User: What chemical problem does this site pose for a nanobody? The target is a Paenibacillus protein containing an RNA polymerase alpha subunit C-terminal domain.

Target sequence: MMMSDVSVFQPLKTNFSISSECLGKDITFLLEISGPDYDEGATLKLVNTLRRNGFSTIEDVVSVSAKRIQLLKWIGDKSFTQLLVLLKKAERN

Starting nanobody: EVQLVESGGGLVQAGGSLRLSCAASGFTVSSNVMTWYRQAPGKEREWVAAITRRGNTNYADSVKGRFTISRDNSKNTVYLQMNSLKPEDTAVYYCNVFLFDSSGRGSDYWGQGTQVTVSS

A model of the two together, with the target as the first chain:
Amino acid sequence: MMMSDVSVFQPLKTNFSISSECLGKDITFLLEISGPDYDEGATLKLVNTLRRNGFSTIEDVVSVSAKRIQLLKWIGDKSFTQLLVLLKKAERN
Amino acid sequence: EVQLVESGGGLVQAGGSLRLSCAASGFTVSSNVMTWYRQAPGKEREWVAAITRRGNTNYADSVKGRFTISRDNSKNTVYLQMNSLKPEDTAVYYCNVFLFDSSGRGSDYWGQGTQVTVSS
């Protein structure tokens, strides 16, 4: 998922077809779907950063805009890009 | 076949402790993120704790400092040590794993649950 493909001002959920079941999952779900091929350390850092910023569920994360996520404390470009990749992977579930 | 079997629940007085076990078969515990959830009567299922493939742990705020998730890879088993139990911890506790099939489709697998009842 490239940044240019995501609406900056619309909630992230307008860019993804994530099921109601997945929306209710804790943000640790991002760790579950990342699998052994992804850097677990980086994914854990992303999860911890989102929780520190008050996000607990997948629904919490996707209910705000890309711009809002990019302005969170301790979120960097790499972490944001990783979030988009994982949200795209979550659609397959 | 994937199976998760929880055990170790029971009745305990407030302030007491219990250790839950989740015996897994059909997949390797250490190769997956393993999770405990709980569900109280009339409430939605609530995430409690997770242990990552590398062994890092994460907890819901309501249990942090009181509950400890761990695993024994030689027994393919995950544990939840619950200390300083409160009546609010009364629930059915479920072990969970999310696994991908050969087509890349993922599914949740749940155990049958084990009842924990904390009396005041």

Advisor: The largely helical site mixes charge with nonpolar surface. The target's acidic E21, E32 and E40 and basic K25 and R51 share it with F29, L31, I33 and L44, so a binder must cover hydrophobic side chains without leaving buried charges unpaired. All structures and binding effects discussed here are computed predictions, and none is a measurement. Numbering runs sequentially along each chain and follows no antibody scheme.

User: In the binder's CDR3, the backbone of G106 hydrogen-bonds to the target's N93. What does G106L do?

Advisor: It is predicted to weaken binding, and the variant has no reliable pose. Leucine adds bulk and restricts the backbone, so the loop may need glycine's compactness or flexibility to approach N93.

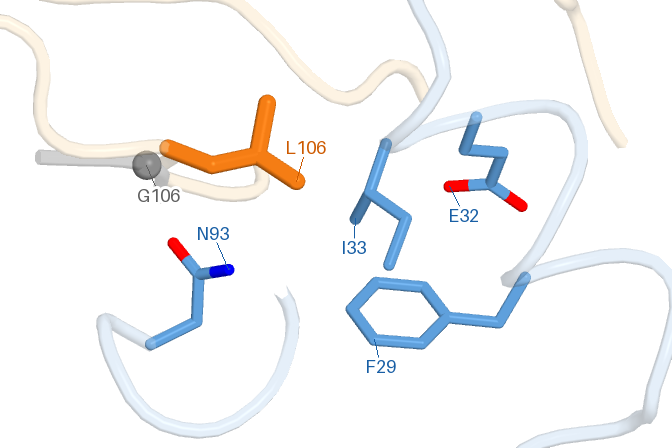
G106L is overlaid on the starting pose near target F29, E32, I33 and N93, with the old side chain gray, the new one orange and target residues blue. Here and below, any dashes link polar atoms that lie close in one sampled model; a bond that most other predictions lack is treated as absent in the text.

User: The binder's N56, in CDR2, rests against target L44. How does N56Y fare?

Advisor: The variant is predicted to bind worse, and its placement is uncertain. An aromatic ring could in principle cover a leucine, but tyrosine may be too large for the space beside L44 and E40.

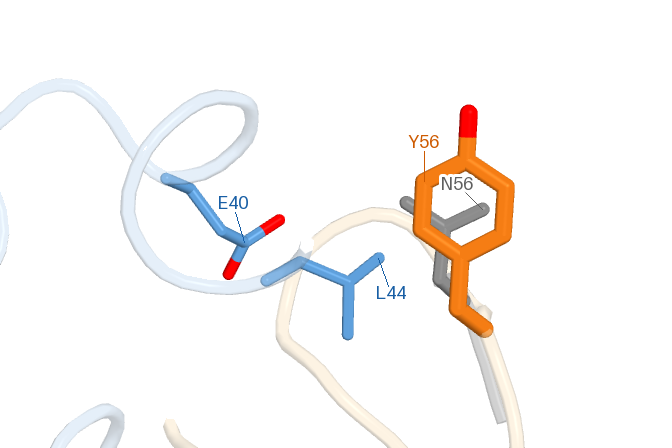
N56Y is shown with target E40 and L44.

User: What about G104Y? That CDR3 glycine makes no lasting contact with the target.

Advisor: The replacement is predicted to be damaging, with no dependable pose. Lost contacts cannot explain this, though glycine may allow a loop shape that tyrosine disfavors.

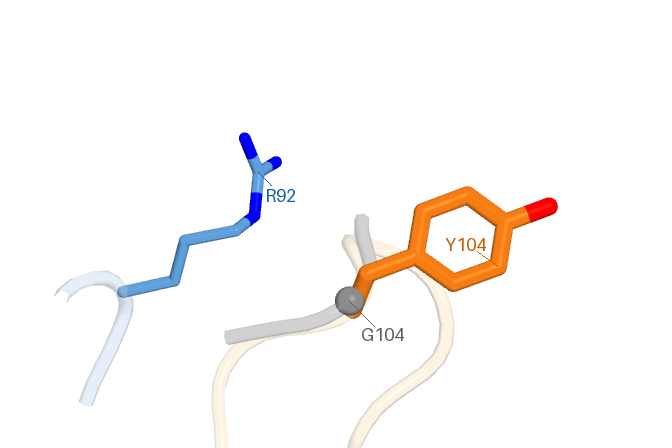
G104Y is shown with target R92.

User: N58 in the binder's CDR2 lies against target T28 and hydrogen-bonds to N48 and R51. What happens with N58D?

Advisor: The modelled interface deteriorates, and no clear binding arrangement emerges. Aspartate might seem a natural partner for R51, but it removes the amide's hydrogen-bond donor and puts a charge near the target's L44. Shedding water there may cost more than pairing could repay.

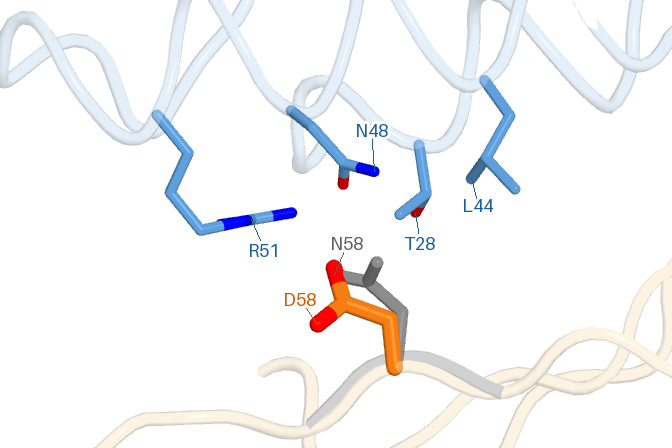
N58D is overlaid on the starting pose near target T28, L44, N48 and R51.

User: The binder's T52, also in CDR2, touches target E40 and hydrogen-bonds to it. What is predicted for T52K?

Advisor: This variant is predicted to bind worse and cannot be placed with confidence. Lysine complements E40 in charge, but its long chain probably does not fit where a short hydroxyl-bearing residue already reaches the acid.

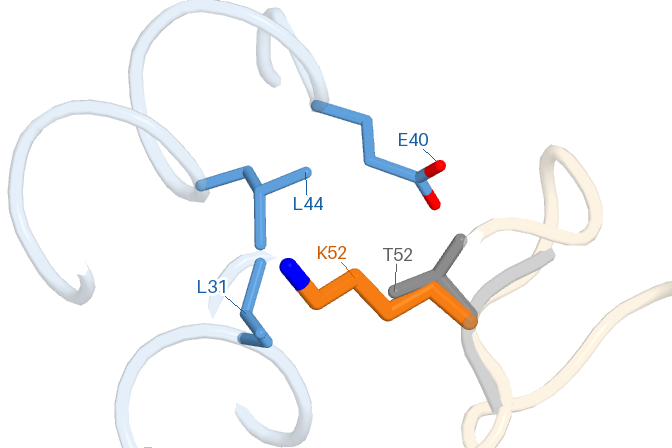
T52K is overlaid on the starting pose near target L31, E40 and L44.

User: Next door, binder R53 lies against target G35 and hydrogen-bonds to its backbone. It also meets E40 through a salt bridge and a backbone hydrogen bond. How does R53Y compare?

Advisor: It is predicted to weaken binding, leaving the pose unresolved. Arginine's flexible chain and several hydrogen-bond donors plausibly suit the oxygen-rich surroundings of this target loop better than a rigid, neutral ring.

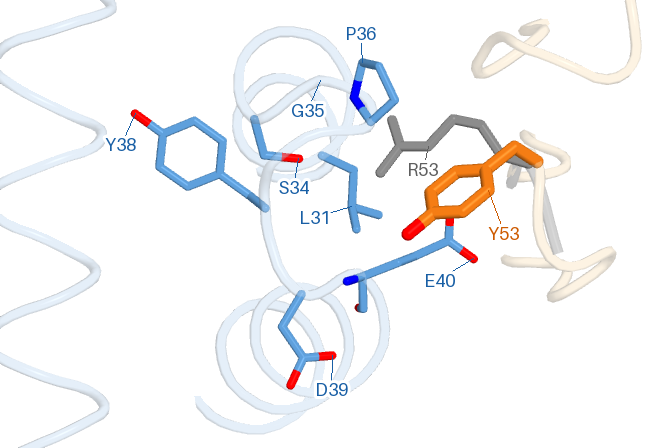
R53Y is overlaid on the starting pose near target L31, G35, P36 and E40.

User: In CDR1, the binder's T35 hydrogen-bonds to target E32. And T35R?

Advisor: The replacement is predicted to be damaging, and there is no trustworthy pose. Position 35 sits close to the nanobody's body, where arginine may lack the room to form a salt bridge with E32. None of the replacements so far is kept, so the starting design remains the current lead.

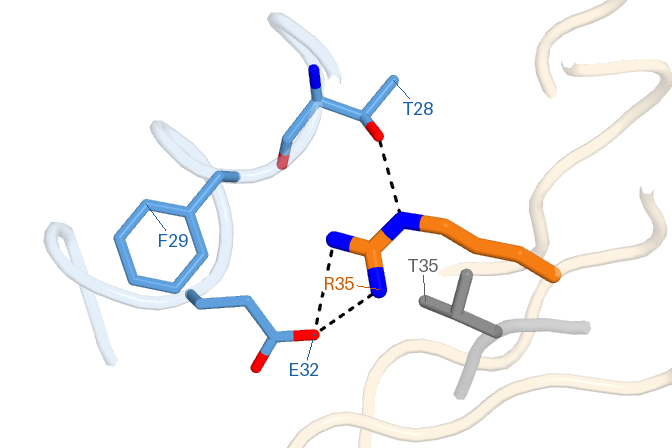
T35R is shown with target T28, F29 and E32.

User: Return to binder N58, with its contact to target T28 and hydrogen bonds to N48 and R51. What does N58L do?

Advisor: It is predicted to strengthen binding greatly, and the variant becomes the current lead. L58 gives up those contacts and settles against the target's L44. Elsewhere in CDR2, N56 gains a hydrogen bond to E40, while R53 gains one to the backbone of E32 and loses its salt bridge with E40.

The likely reason is that covering an exposed leucine is worth more than surface hydrogen bonds, which compete with water. A preference for nonpolar packing would also fit the result with aspartate.

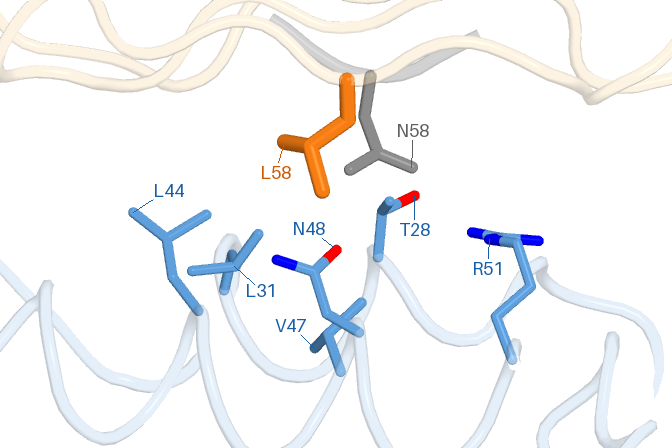
N58L is shown with target T28, L31, L44, V47, N48 and R51.

User: In this lead, CDR2 residue R54 touches target E40 and hydrogen-bonds to it through its own backbone. What follows from R54G?

Advisor: It is predicted to be tolerated, with essentially no change, so the current lead stays. G54 no longer lies against E40 but keeps the backbone hydrogen bond. The arginine side chain apparently contributes little, despite having an acid nearby.

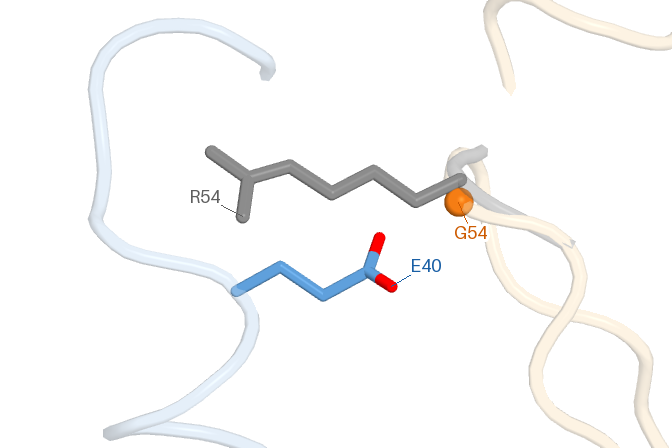
R54G is shown with target E40.

User: The binder's D108, in CDR3, touches target K25 and forms a salt bridge with it, while lying close to E21 and E32. How does D108S fare?

Advisor: The modelled interface improves, and this variant becomes the current lead, carrying N58L/D108S. S108 hydrogen-bonds to K25. The binder's framework also gains contacts, with Y37 against K25 and W110 hydrogen-bonded to E21, and CDR3 residue F100 meets K89.

Serine probably keeps a polar partner for the lysine while relieving repulsion from the glutamates. A salt bridge has to be weighed against the other charges around it.

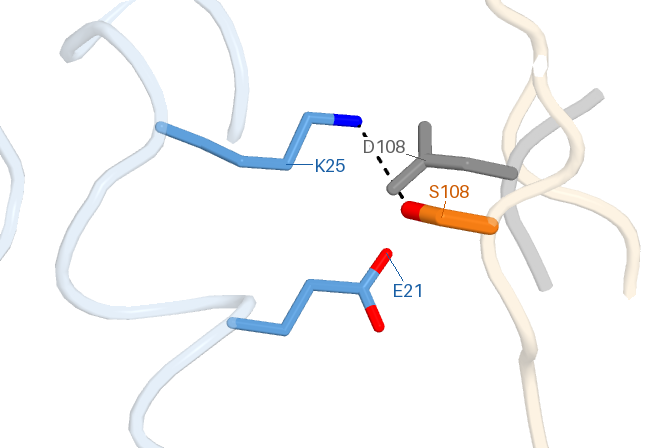
D108S is shown with target E21 and K25.

User: Binder T52 still touches target E40 and hydrogen-bonds to it. What about T52W?

Advisor: The variant is predicted to bind far worse than the current lead, with no convincing pose. Tryptophan removes the hydroxyl and adds a large ring system. Together with lysine, it suggests that this position has room only for a small side chain.

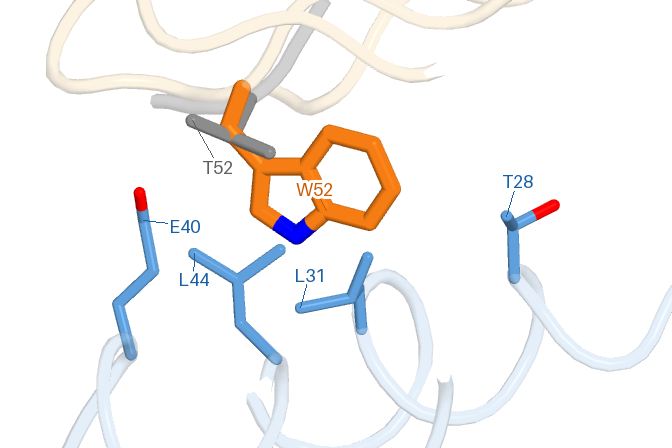
T52W is overlaid on the lead's pose near target T28, L31, E40 and L44.

User: In CDR3, binder F98 nestles against target F29, E32, I33 and N93. What is the effect of F98V?

Advisor: The modelled interface deteriorates sharply. V98 reaches only E32, and the surrounding contacts shift. The binder's V33 leaves E32, and Y37 trades its contacts with K25 and the D26 backbone for a hydrogen bond to E32. R53 regains its salt bridge with E40 and F100 touches P36, but these gains do not compensate. Valine probably cannot span the hydrophobic patch that the ring covers.

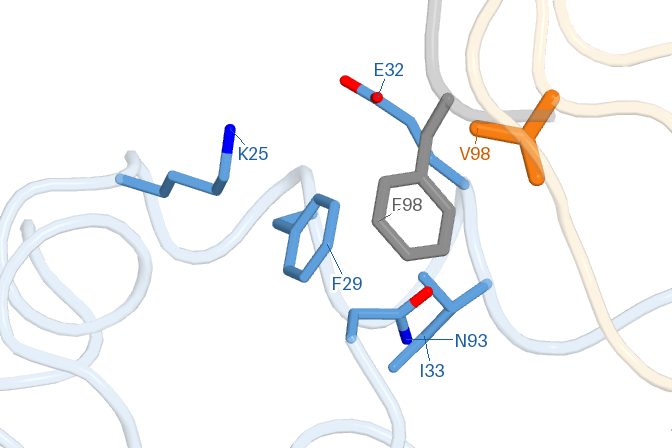
F98V is shown with target K25, F29, E32, I33 and N93.

User: Consider binder R54 again, lying against target E40 with a backbone hydrogen bond to it. What does R54W do?

Advisor: It is predicted to weaken binding. W54 keeps both interactions with E40, while the binder's T35 picks up a hydrogen bond to E32 and Y37 loses contact with K25. These changes do not clearly explain the result. Since glycine is tolerated, the cost may come from placing a bulky ring beside the target's acidic D39 and E40.

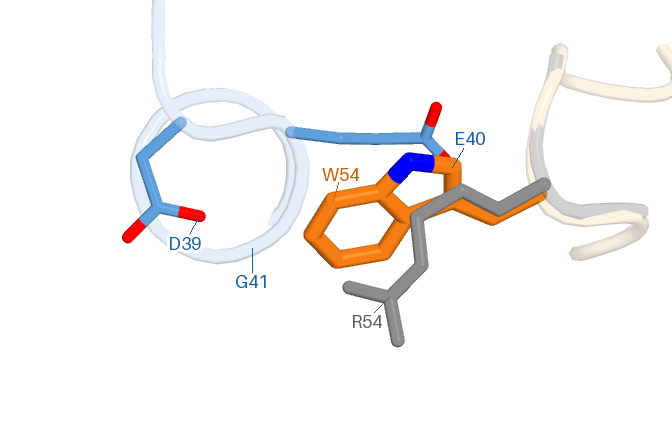
R54W is shown with target D39, E40 and G41.

User: And F98L, at the binder phenylalanine that touches target F29, E32, I33 and N93?

Advisor: It is predicted to be severely damaging, and the pose becomes unreliable. Leucine is larger than valine and also nonpolar, so hydrophobicity alone seems insufficient. The patch probably needs the breadth and flatness of an aromatic ring.

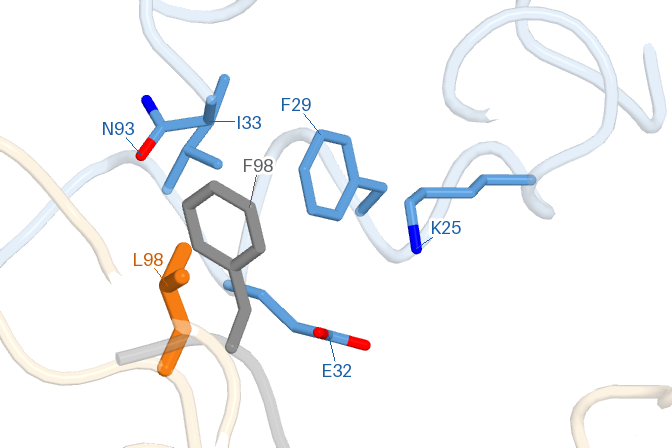
F98L is shown with target K25, F29, E32, I33 and N93.

User: The binder's L58 rests against target L44. How does L58Y compare?

Advisor: It is predicted to bind much worse, with no well-defined pose. Tyrosine is longer, more rigid and polar at its tip, and may crowd the target's T28 and N48. Among the residues tried here, the compact, nonpolar leucine appears to fit best.

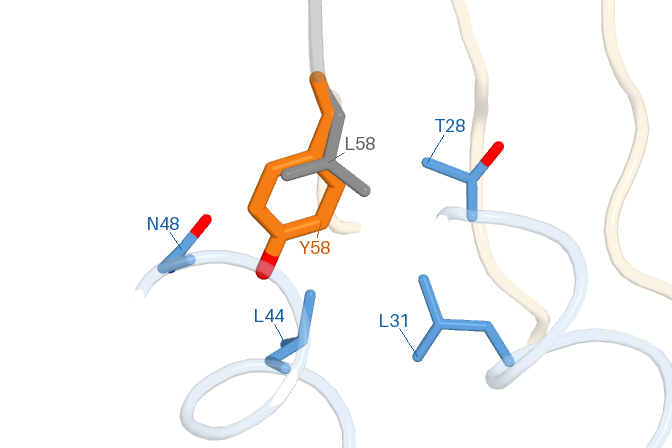
L58Y is overlaid on the lead's pose near target T28, L31, L44 and N48.

User: What happens with R54S, given that binder R54 touches target E40 and bonds to it through the backbone?

Advisor: Predicted binding is about the same, and the current lead is retained. S54 keeps the backbone hydrogen bond and adds a side-chain one to E40. In CDR3, however, F98 and G106 lose their contacts with N93. These changes may offset each other, or an exposed hydrogen bond may simply add little.

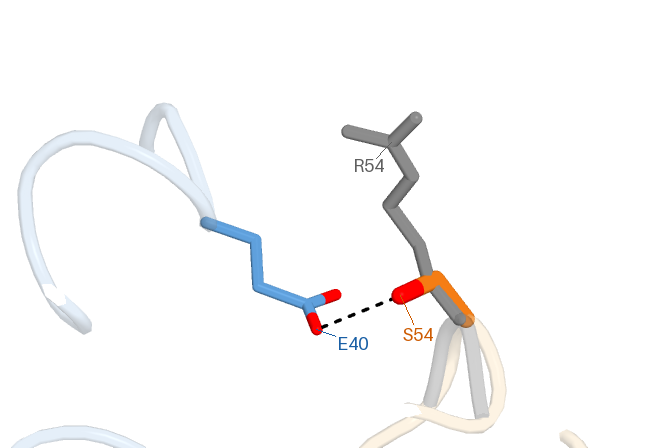
R54S is shown with target E40.

User: Which design is best overall?

Advisor: The N58L/D108S variant is predicted to bind far better than the starting nanobody, and its interface is modelled with confidence.

Final sequence: EVQLVESGGGLVQAGGSLRLSCAASGFTVSSNVMTWYRQAPGKEREWVAAITRRGNTLYADSVKGRFTISRDNSKNTVYLQMNSLKPEDTAVYYCNVFLFDSSGRGSSYWGQGTQVTVSS

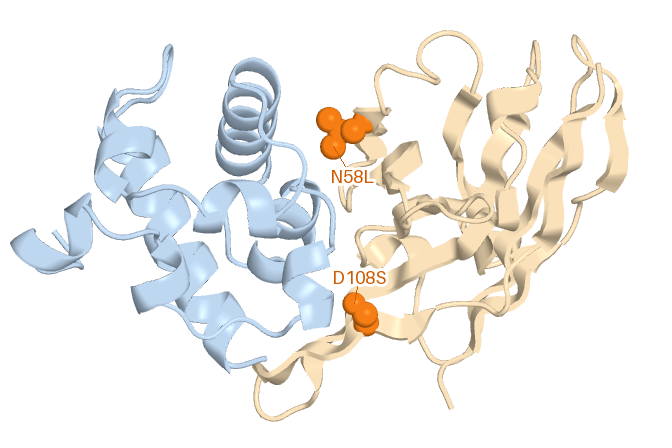
The final complex is shown with the target pale blue, the binder pale orange and the side chains that differ from the start as orange spheres.

User: What does this target want from a binder?

Advisor: The predictions favor nonpolar side chains of matching shape: phenylalanine at binder position 98 over the target's F29 and I33, and leucine at 58 against L44. Around E40, they favor a small polar T52, a modestly sized N56 and the backbone of position 54, where arginine, glycine and serine perform alike. R53 suits the nearby target backbone. At 108, they favor a neutral hydroxyl that engages K25 without repelling E21 and E32. Binder V33, Y37, W47, F100 and W110 add modelled contacts, though their side-chain preferences are untested.

The predictions disfavor long basic side chains at 35 and 52, bulky aromatics at 52, 53, 54, 56 and 58, aspartate at 58, and smaller aliphatic residues at 98. They also favor keeping the CDR3 glycines at 104 and 106 over the larger residues tried there.